The target is small ribosomal subunit protein bS20 from Rhodopseudomonas palustris.

Target sequence: MANTTSAKKATRKIARRTIVNKSRRTQMRGAVRTVEEAIAKGDRDAAVKAMTRCEPELMQAAQRNIIHRNAASRKVSRLTQKIAKLAK

Starting antibody Fv, numbered sequentially along each chain: VH: QVQLQQSGPRLVRPSQTLSLTCAISGDSVSSTSADWSWIRQSPSRGLEWLGRTQYYSRWGDDYAVSVKSRITVNPDTSRNQFTLQLNSVTPEDTALYYCARIYAPEYSVTEIFDYWGQGTLVTVSS VL: QSALTQPASVSGSPGQSITISCTGTSSDGGGYYDVSWYQQHPDKAPKVLLYEDDERASGVSSRFSGSKSGNTASLTISGLQAEDQADYHCSSPNSRNGEVFGGGTKLTVL

Computed backbone of the complex, before any changes:
């Protein structure tokens, strides 16, 4: 099955893509984490600032098929609603 | 501790509407952190996600394609519960029905079914 | 509707490691996105084990681990125990904002 030159090349391409996608997921999770930590502290200004980075990260992840576009949109909406509930 | 308690009839005739209710304790059906869903299980099809609450959805794809013409999932904030309505049932809708919470773990975008009801076996038969 | 393909059954002896595969078969998102794993004992509702391919849910033993390469996700159970005998289901989002489950794998502990 994976004993031909073509099969070995395809195996290396799949491995490289897996590593890149893991890095992209880690970056997306970090952006979400920053927003959620600010929300947990009740710091609306920090949460709003963190969200300006987080939303593009979520949308880019959706464009790259790391997550489904509707999952990205739903997460943005929920984080925005949580930020809106923080004291002004 | 979140708990989901199901209720509803266990026998439904073909062409009628299957209606099930899932009562929530330890969380709110109106929570901004969760959606509420129905999943069914049969020997021939395994686990099959059916849909999620429409209360907070604006994305149009909250129901499985296989049932989307016949299904409605509605929250009831006054009773802290949500319902499944599946119209025009046939014997192929015979299954064990579960309600479940959809929730993204801390710092995650991935949503999981982390709390489930006890299950209701619904038979569709004359 | 896309399908996630799992083996119908796997078996192992206590102390062994076993692996259950979950392979997506379409661009509709089955197995292409993050994969979650659920354990289901007889007459019980499923219980989440893993999400995001390899993240363990709270309280889940480190004997359960996950990986994914391309459209194939794997659940590995090390140090197999009698209580691991159950059905295992993978799941993943699909392109229609829903969830797809694999057909399930019955694990028998010999």
């Amino acid at each position: 099955m994976a004993n031909t030159t073509s099969a070995k090349k395809a195996t290396r391409k799949i491995a490289r893509r897996t590593i890149v996608n893991k890095s992209r997921r880690t970056q997306m999770r970090g952006a979400v984490r920053t927003v959620e930590e600010a929300i947990a502290k009740g710091d609306r200004d920090a949460a709003v600032k963190a969200m300006t980075r987080c939303e593009p990260e979520l949308m880019q992840a959706a464009q790259r098929n790391i997550i489904h576009r509707n999952a990205a949109s739903r997460k943005v909406s929920r984080l925005t609603q949580k930020i809106a509930k923080l004291a002004k | 501790q979140v708990q989901l308690q199901q209720s509803g009839p266990r026998l439904v005739r073909p062409s009628q509407t299957l209606s099930l209710t899932c009562a929530i304790s330890g969380d709110s059906v109106s929570s901004t952190s969760a959606d509420w869903s129905w999943i069914r299980q049969s020997p021939s099809r395994g686990l099959e996600w059916l849909g999620r609450t429409q209360y907070y959805s604006r994305w149009g794809d909250d129901y499985a394609v296989s049932v989307k013409s016949r299904i409605t999932v509605n929250p009831d904030t006054s009773r802290n519960q949500f319902t499944l309505q599946l119209n025009s049932v046939t014997p192929e809708d015979t299954a064990l029905y579960y309600c479940a919470r959809i929730y993204a773990p801390e710092y995650s975008v991935t949503e999981i079914f982390d709390y489930w009801g006890q299950g209701t076996l619904v038979t569709v038969s004359s | 509707q896309s399908a996630l393909t799992q083996p119908a059954s796997v078996s192992g002896s206590p102390g062994q490691s076993i692996t259950i595969s979950c392979t997506g078969t379409s661009s509709d998102g089955g197995g292409y996105y993050d994969v979650s794993w659920y354990q289901q004992h007889p007459d019980k509702a499923p219980k989440v084990l893993l999400y995001e391919d390899d993240e363990r849910a709270s309280g889940v033993s480190s004997r359960f681990s996950g990986s994914k390469s391309g459209n194939t996700a794997s659940l590995t159970i090390s140090g197999l125990q009698a209580e691991d005998q159950a059905d295992y289901h993978c799941s993943s989002p699909n392109s229609r904002n829903g969830e797809v489950f694999g057909g399930g794998t019955k694990l028998t502990v010999l």

All structures and outcomes here come from computational prediction, and none from a laboratory measurement.

Q: What happens when light-chain Tyr33 changes to Gln and light-chain Asn97 to Thr?

A: Predicted stability is essentially unchanged, so the starting design remains the template, the best design so far and the basis for the next trial. Tyr33 lies against the target's Asn65, Ile67 and His68, whereas Gln33 meets target Arg25 through packing and a backbone hydrogen bond. Thr97 gives up contact with target Asn70. Elsewhere, heavy-chain Glu111 loses its salt bridge to target Arg74 and heavy-chain Tyr56 gains contact with target Gln81. Gains and losses may roughly cancel.

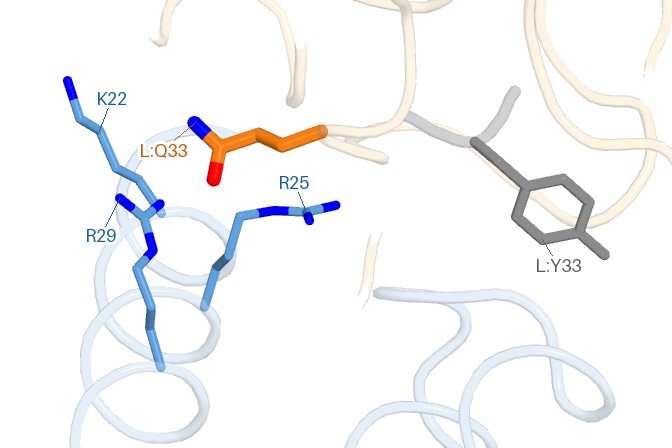
Light-chain Tyr33 to Gln near target Lys22, Arg25 and Arg29, with the template overlaid on the variant's pose, the old side chain gray, the new one orange and target residues blue. These views use one predicted model apiece and draw its polar contacts as dashes; only those that persist from model to model count as bonds in the text.

Q: What is the effect of heavy-chain Asp35 to Lys with light-chain Tyr33 to Arg?

A: The pair is predicted to destabilize the complex severely. In the template, Asp35 forms a salt bridge with target Arg78, and Tyr33 rests on the target loop around Ile67. The variant cannot be placed reliably, so its contacts are unknown, but adding positive charge opposite such a basic surface plausibly causes repulsion.

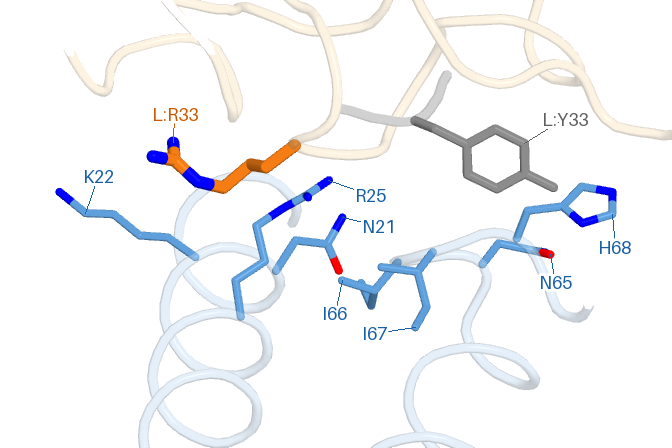
Light-chain Tyr33 to Arg, overlaid on the template's pose, near target Arg25 and Asn65 through His68.

Q: How do the heavy-chain mutations Ser33 to Asp, Ala104 to Ser and Glu106 to Arg fare?

A: They are predicted to stabilize the complex, and this variant becomes the template. The hydrogen bond from Ser33 to target Lys82 becomes a salt bridge from Asp33. Positions 104 and 106 only graze the target's Lys75 and Glu36, respectively, before and after, while heavy-chain Tyr107 gains a hydrogen bond to target Glu37. The new charge pair is an attractive explanation, though the trial does not isolate it.

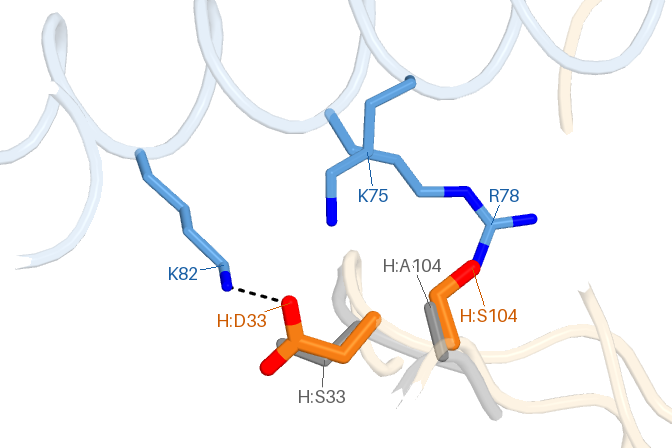
Heavy-chain Ser33 to Asp and Ala104 to Ser, with target Lys75, Arg78 and Lys82.

Q: What follows from heavy-chain Ala34 to Lys and Tyr107 to His, plus light-chain Asn94 to Arg?

A: The prediction is a destabilized complex, with the antibody docked differently. Tyr107 sits against the target's Arg33, Glu36 and Glu37, but His107 merely brushes its Asn70, Ala71 and Arg74. Positions 34 and 94, previously in marginal contact, now make backbone hydrogen bonds to target Lys22 and Arg33, respectively. These apparently fail to make up for the original arrangement.

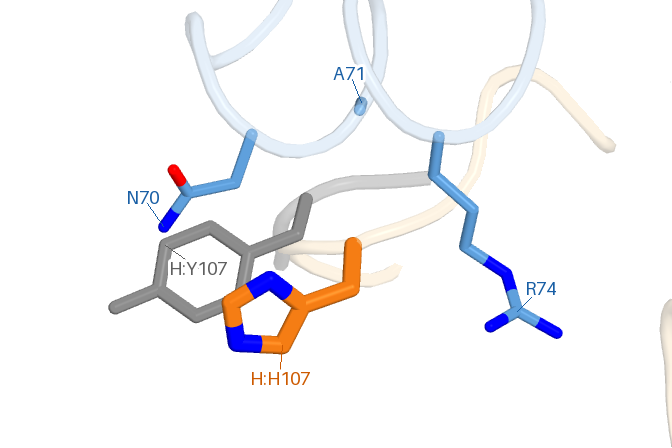
Heavy-chain Tyr107 to His near target Asn70, Ala71 and Arg74, with the template overlaid on the variant's pose.

Q: What do heavy-chain Pro105 to Val and Thr110 to Ala do?

A: Together they are predicted to stabilize the complex, and both enter the template. Pro105 has no consistent target contact, whereas Val105 makes a backbone hydrogen bond to target Lys75. Position 110 has no lasting partner in either form. Heavy-chain Ser104 now settles against target Arg78, although heavy-chain Tyr107 loses its hydrogen bond to target Glu37 and light-chain Glu52 its packing against target Arg29. Removing proline's backbone constraint may let this loop, CDR-H3, fit better, but Ala110 could also contribute.

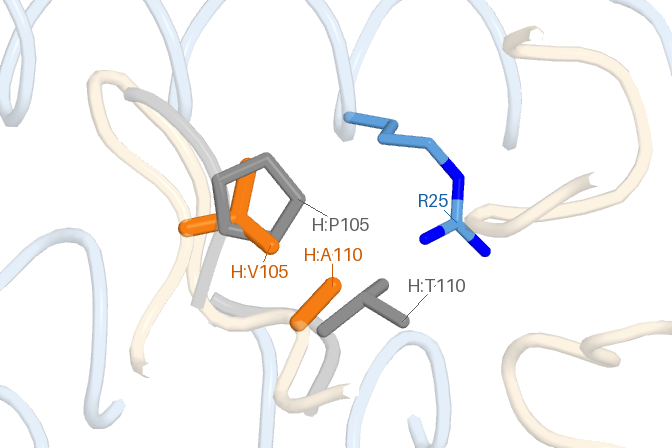
Heavy-chain Pro105 to Val and Thr110 to Ala, with target Arg25.

Q: How does the complex respond to heavy-chain Tyr107 to Ala and light-chain Asn94 to Arg?

A: Strong destabilization is predicted. Tyr107 covers the target's Arg33, Glu36 and Glu37, and Asn94 makes a backbone hydrogen bond to target His68. No dependable arrangement emerges for the variant. Alanine probably cannot replace the ring's broad surface, and arginine adds charge to an already basic interface, so either could be responsible.

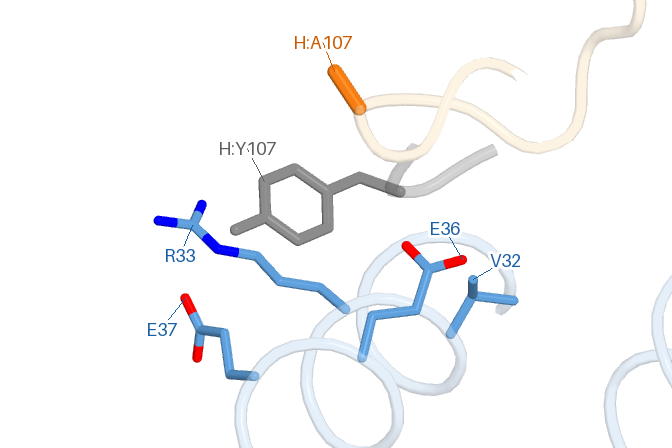
Heavy-chain Tyr107 to Ala, overlaid on the template's pose, with target Val32, Arg33, Glu36 and Glu37.

Q: What comes of heavy-chain Asp33 to Tyr and Ser104 to Gly, with light-chain Asn94 to Val?

A: This combination is predicted to destabilize the complex greatly. Asp33 loses its salt bridge to target Lys82, Ser104 its hydrogen bond to target Lys75 and packing against Arg78, and Asn94 its backbone bond to target His68. None of the replacements holds a contact. The antibody shifts, and backbone bonds from heavy-chain Thr32 and Val105 also disappear, suggesting that these polar contacts support one another.

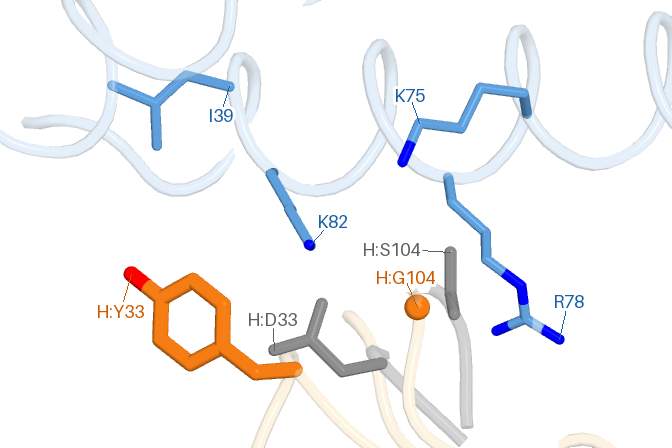
Heavy-chain Asp33 to Tyr and Ser104 to Gly, with target Ile39, Lys75, Arg78 and Lys82.

Q: What about heavy-chain Ala34 to Arg with light-chain Arg96 to His?

A: A large destabilization is predicted. The original residues only skim the target's Arg78 and Asn70, respectively, and neither replacement finds a steady partner as the antibody adopts a different pose. Such faint contacts do not explain an effect this large.

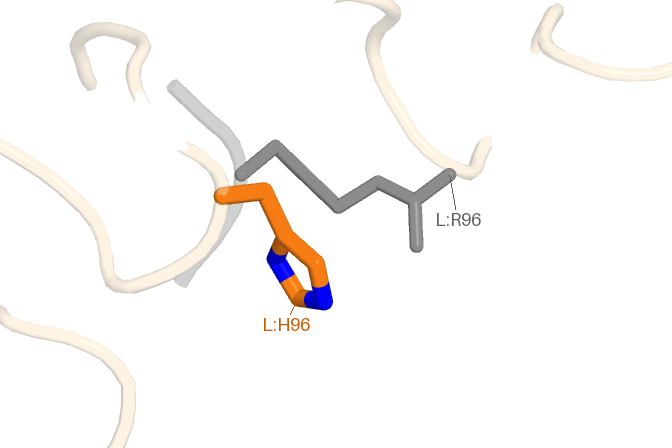
Light-chain Arg96 to His, with the template overlaid on the variant's pose and no target residue near enough to draw.

Q: What results from heavy-chain Tyr107 to Arg and light-chain Glu52 to Tyr?

A: These mutations are predicted to destabilize the complex sharply. Arg107 keeps the backbone hydrogen bond to target Glu36 and adds one to target Arg29, but puts a positive charge against target Arg33. Tyr52 trades a salt bridge with target Arg29 for packing against it and target Arg25, while light-chain Asp34 loses its salt bridge to that same Arg25. Poorer charge matching is the likely cost.

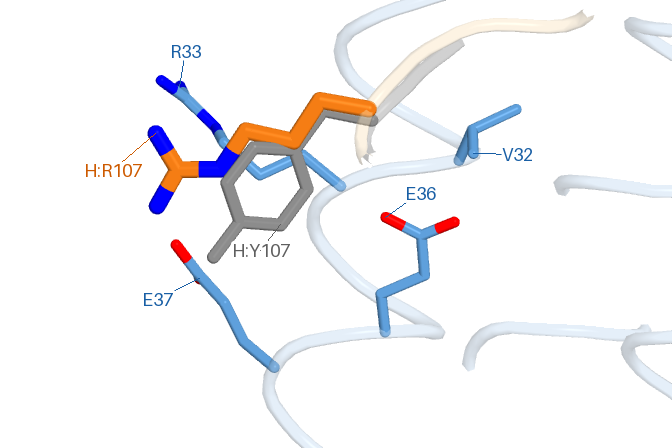
Heavy-chain Tyr107 to Arg, with target Val32, Arg33, Glu36 and Glu37.

Q: How do heavy-chain Ser104 to Trp and Ser108 to Leu fare alongside light-chain Pro93 to His?

A: The modelled complex is heavily destabilized. Both serines hydrogen-bond to target Lys75, Ser108 through a backbone bond, and Pro93 leans on target His68. The variant's placement is too uncertain to read contacts from, but the larger side chains may crowd a closely fitting region.

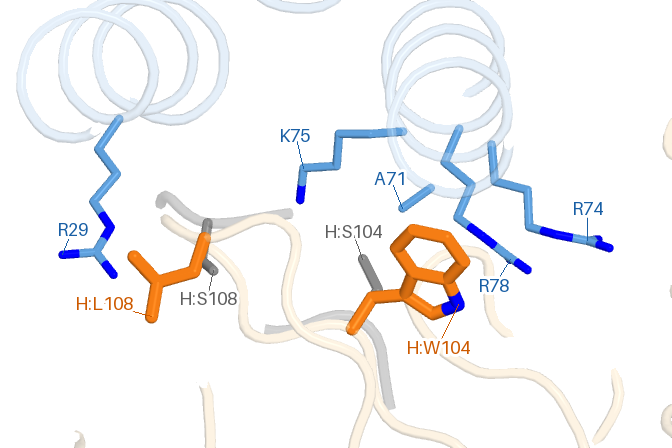
Heavy-chain Ser104 to Trp and Ser108 to Leu, with target Arg29, Ala71, Arg74, Lys75 and Arg78.

Q: What is the effect of heavy-chain Tyr56 to Asp with light-chain Tyr33 to Arg and Ser95 to Thr?

A: The set is predicted to destabilize the complex. Asp56 turns a glancing contact with target Ser77 into a hydrogen bond, and position 95 stays peripheral. However, Arg33 abandons the tyrosine's packing against the target's Asn65, Ile67 and His68, and light-chain Asp34 loses its salt bridge to target Arg25. Those losses seem to outweigh the new bond.

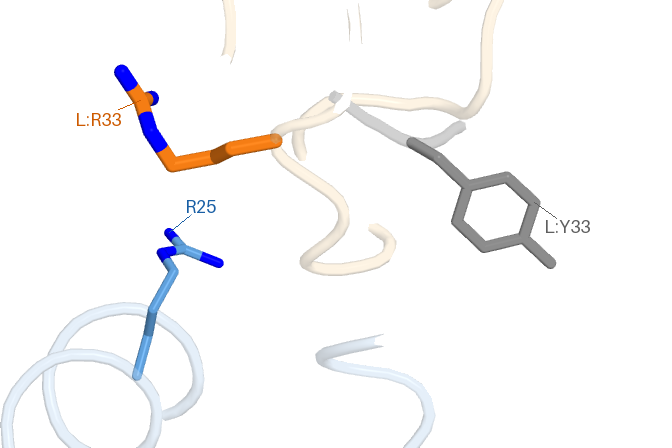
Light-chain Tyr33 to Arg near target Arg25, with the template overlaid on the variant's pose.

Q: What happens with heavy-chain Asp35 to Trp and light-chain Tyr32 to Ser?

A: They are predicted to destabilize the complex substantially. Trp35 lies against target Arg74, but the aspartate's salt bridge to target Arg78 is gone. The pose shifts, and Ser32 packs against target Asn65, which Tyr32 only brushes, while light-chain Tyr33 loses that contact. Both trials replacing Asp35 fare badly, suggesting that a small acid suits this site, although neither changes it alone.

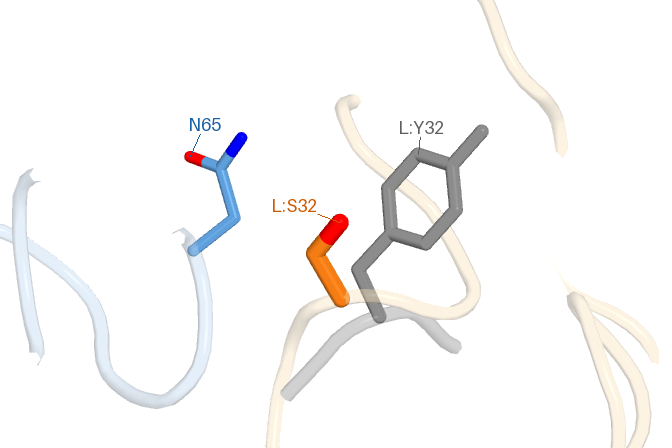
Light-chain Tyr32 to Ser, with target Asn65.

Q: What do the heavy-chain mutations Tyr56 to Gln, Ser108 to Glu and Glu111 to Asp do?

A: Severe destabilization is predicted, with no trustworthy pose. In the template, Tyr56 grazes target Ser77, Ser108 has a backbone bond to target Lys75, and Glu111 forms salt bridges with the target's Arg74 and Arg78. Aspartate may be too short at 111, or glutamate too large at 108. Extra negative charge evidently does not guarantee a gain, even against a basic target.

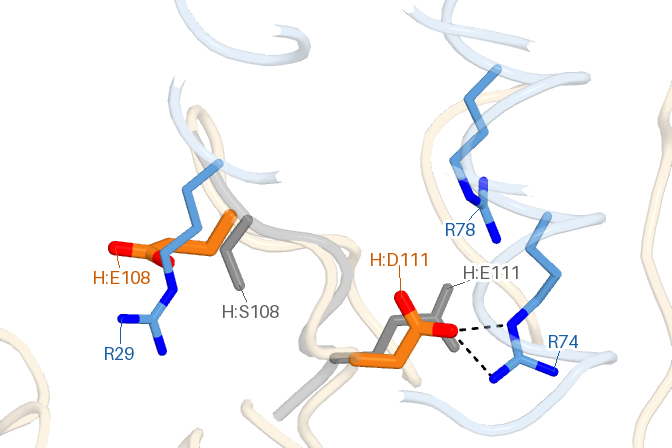
Heavy-chain Ser108 to Glu and Glu111 to Asp, with target Arg29, Arg74 and Arg78.

Q: What follows from light-chain Pro93 to Val and Asn97 to Arg?

A: The pair is predicted to stabilize the complex and joins the template. Val93 rests against target His68, as proline does. Arg97 gives up the asparagine's hydrogen bonds to the target's Asn70 and Arg74 and finds no regular partner. The contacts do not account for the gain, though replacing proline might relax the loop.

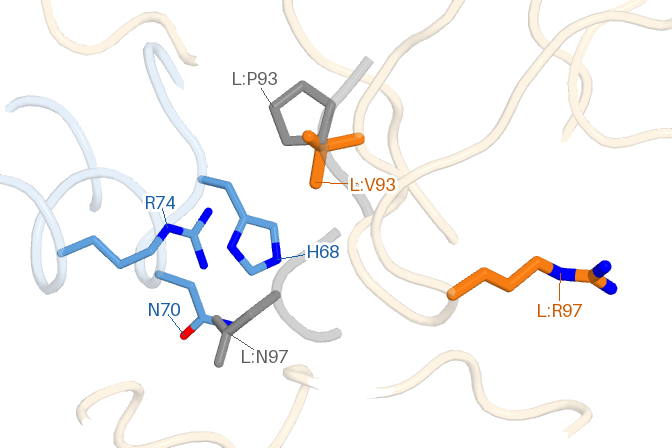
Light-chain Pro93 to Val and Asn97 to Arg, with target His68, Asn70 and Arg74.

Q: How does the complex respond to heavy-chain Ser104 to Trp and Ser108 to Lys?

A: It is predicted to be strongly destabilized. The serines hydrogen-bond to target Lys75, with Ser104 also against target Arg78, whereas the variant has no reliable placement. Crowding is again plausible, perhaps with repulsion from the lysine. Trp104 appears only alongside a mutation at 108, so their effects cannot be separated.

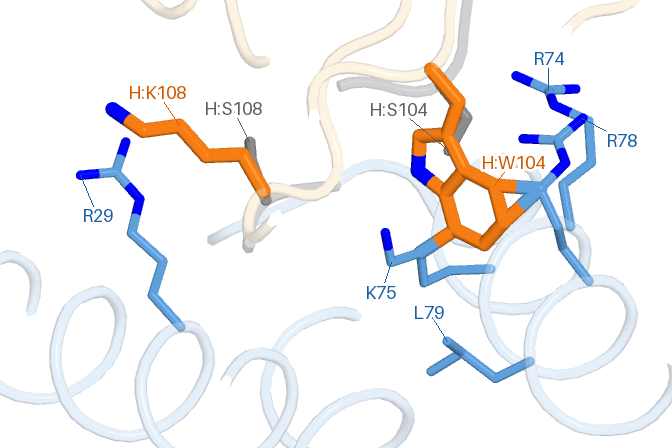
Heavy-chain Ser104 to Trp and Ser108 to Lys, with target Arg29, Arg74, Lys75, Arg78 and Leu79.

Q: What comes of heavy-chain Glu111 to Arg with light-chain Ser95 to Asp?

A: The mutations are predicted to destabilize the complex greatly. The salt bridges from Glu111 to the target's Arg74 and Arg78 vanish, and in a shifted pose Arg111 lies beside another positive residue, target Arg25. Position 95 exchanges a faint contact with target His68 for one with target Thr26. Heavy-chain Ser104 and Val105 also lose their bonds to target Lys75, consistent with charge reversal dislodging CDR-H3.

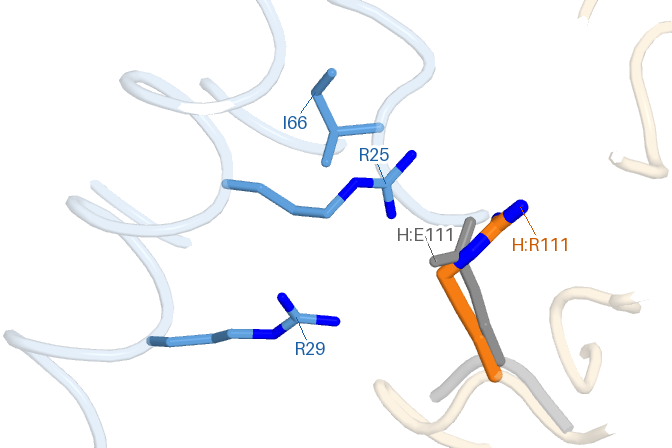
Heavy-chain Glu111 to Arg near target Arg25, Arg29 and Ile66, with the template overlaid on the variant's pose.

Q: What results from heavy-chain Asp33 to Tyr and light-chain Tyr33 to Leu?

A: The prediction is a much less stable complex. The new heavy-chain tyrosine packs against target Lys82 and makes a backbone hydrogen bond to target Arg78, but the salt bridge to Lys82 is lost, as is the backbone bond from heavy-chain Thr32 to Arg78. The light-chain leucine retains the target's Asn65, Ile66 and Ile67 but misses His68. Packing may be a poor substitute for the charge pair, though either mutation could contribute.

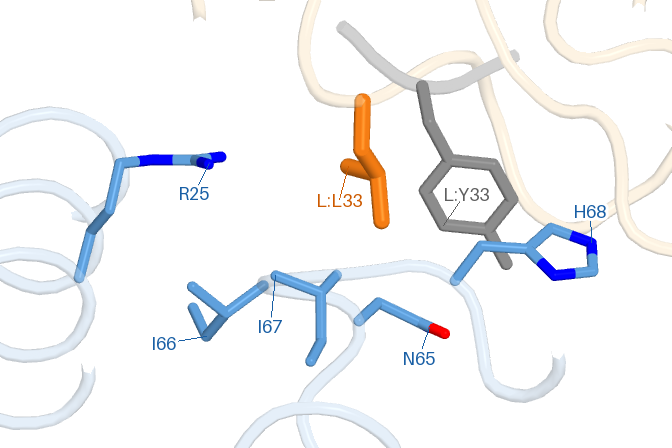
Light-chain Tyr33 to Leu, with target Arg25 and Asn65 through His68.

The best design overall carries heavy-chain Ser33 to Asp, Ala104 to Ser, Pro105 to Val, Glu106 to Arg and Thr110 to Ala, with light-chain Pro93 to Val and Asn97 to Arg. Its interface is modelled with confidence, and its complex is predicted to be far more stable than the starting one.

Final design: VH: QVQLQQSGPRLVRPSQTLSLTCAISGDSVSSTDADWSWIRQSPSRGLEWLGRTQYYSRWGDDYAVSVKSRITVNPDTSRNQFTLQLNSVTPEDTALYYCARIYSVRYSVAEIFDYWGQGTLVTVSS VL: QSALTQPASVSGSPGQSITISCTGTSSDGGGYYDVSWYQQHPDKAPKVLLYEDDERASGVSSRFSGSKSGNTASLTISGLQAEDQADYHCSSVNSRRGEVFGGGTKLTVL

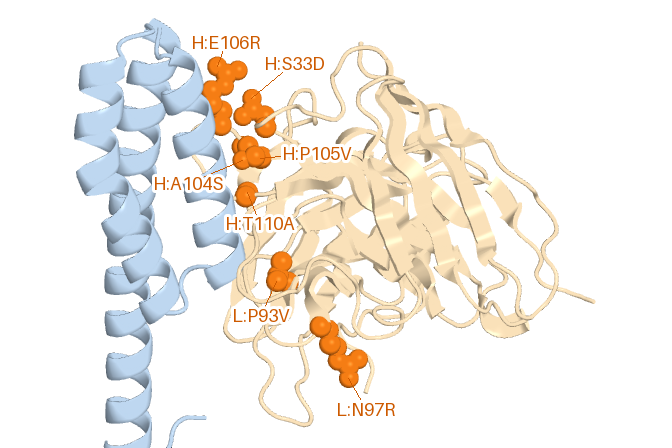
The whole final complex, with the target pale blue, the antibody pale orange and side chains that differ from the start as orange spheres.

Against this target, the predictions favor well-placed acids facing its basic helices: heavy-chain Asp33 at target Lys82, Asp35 at target Arg78 and Glu111 at target Arg74 and Arg78, with light-chain Asp34 and Glu52 at target Arg25 and Arg29, respectively. In the heavy chain's CDR-H3, they favor small serines at 104 and 108 beside target Lys75, tyrosine at 107 across target Arg33, Glu36 and Glu37, and hydrophobic Val109, never varied, against target Met28 and Ile67. Light-chain Tyr33 covers the target loop from Asn65 to His68, although a variant with glutamine there is tolerated. Valine replaces proline at heavy-chain 105 and light-chain 93 in favored combinations.

The predictions disfavor variants that remove or reverse the salt-bridging acids, enlarge those serines, replace heavy-chain Tyr107, or put a basic residue at heavy-chain 34 or light-chain 33. Arginine is accommodated at heavy-chain 106 and light-chain 97, where it has little contact with the target. Because every trial combines mutations, each of these single-position preferences remains an inference.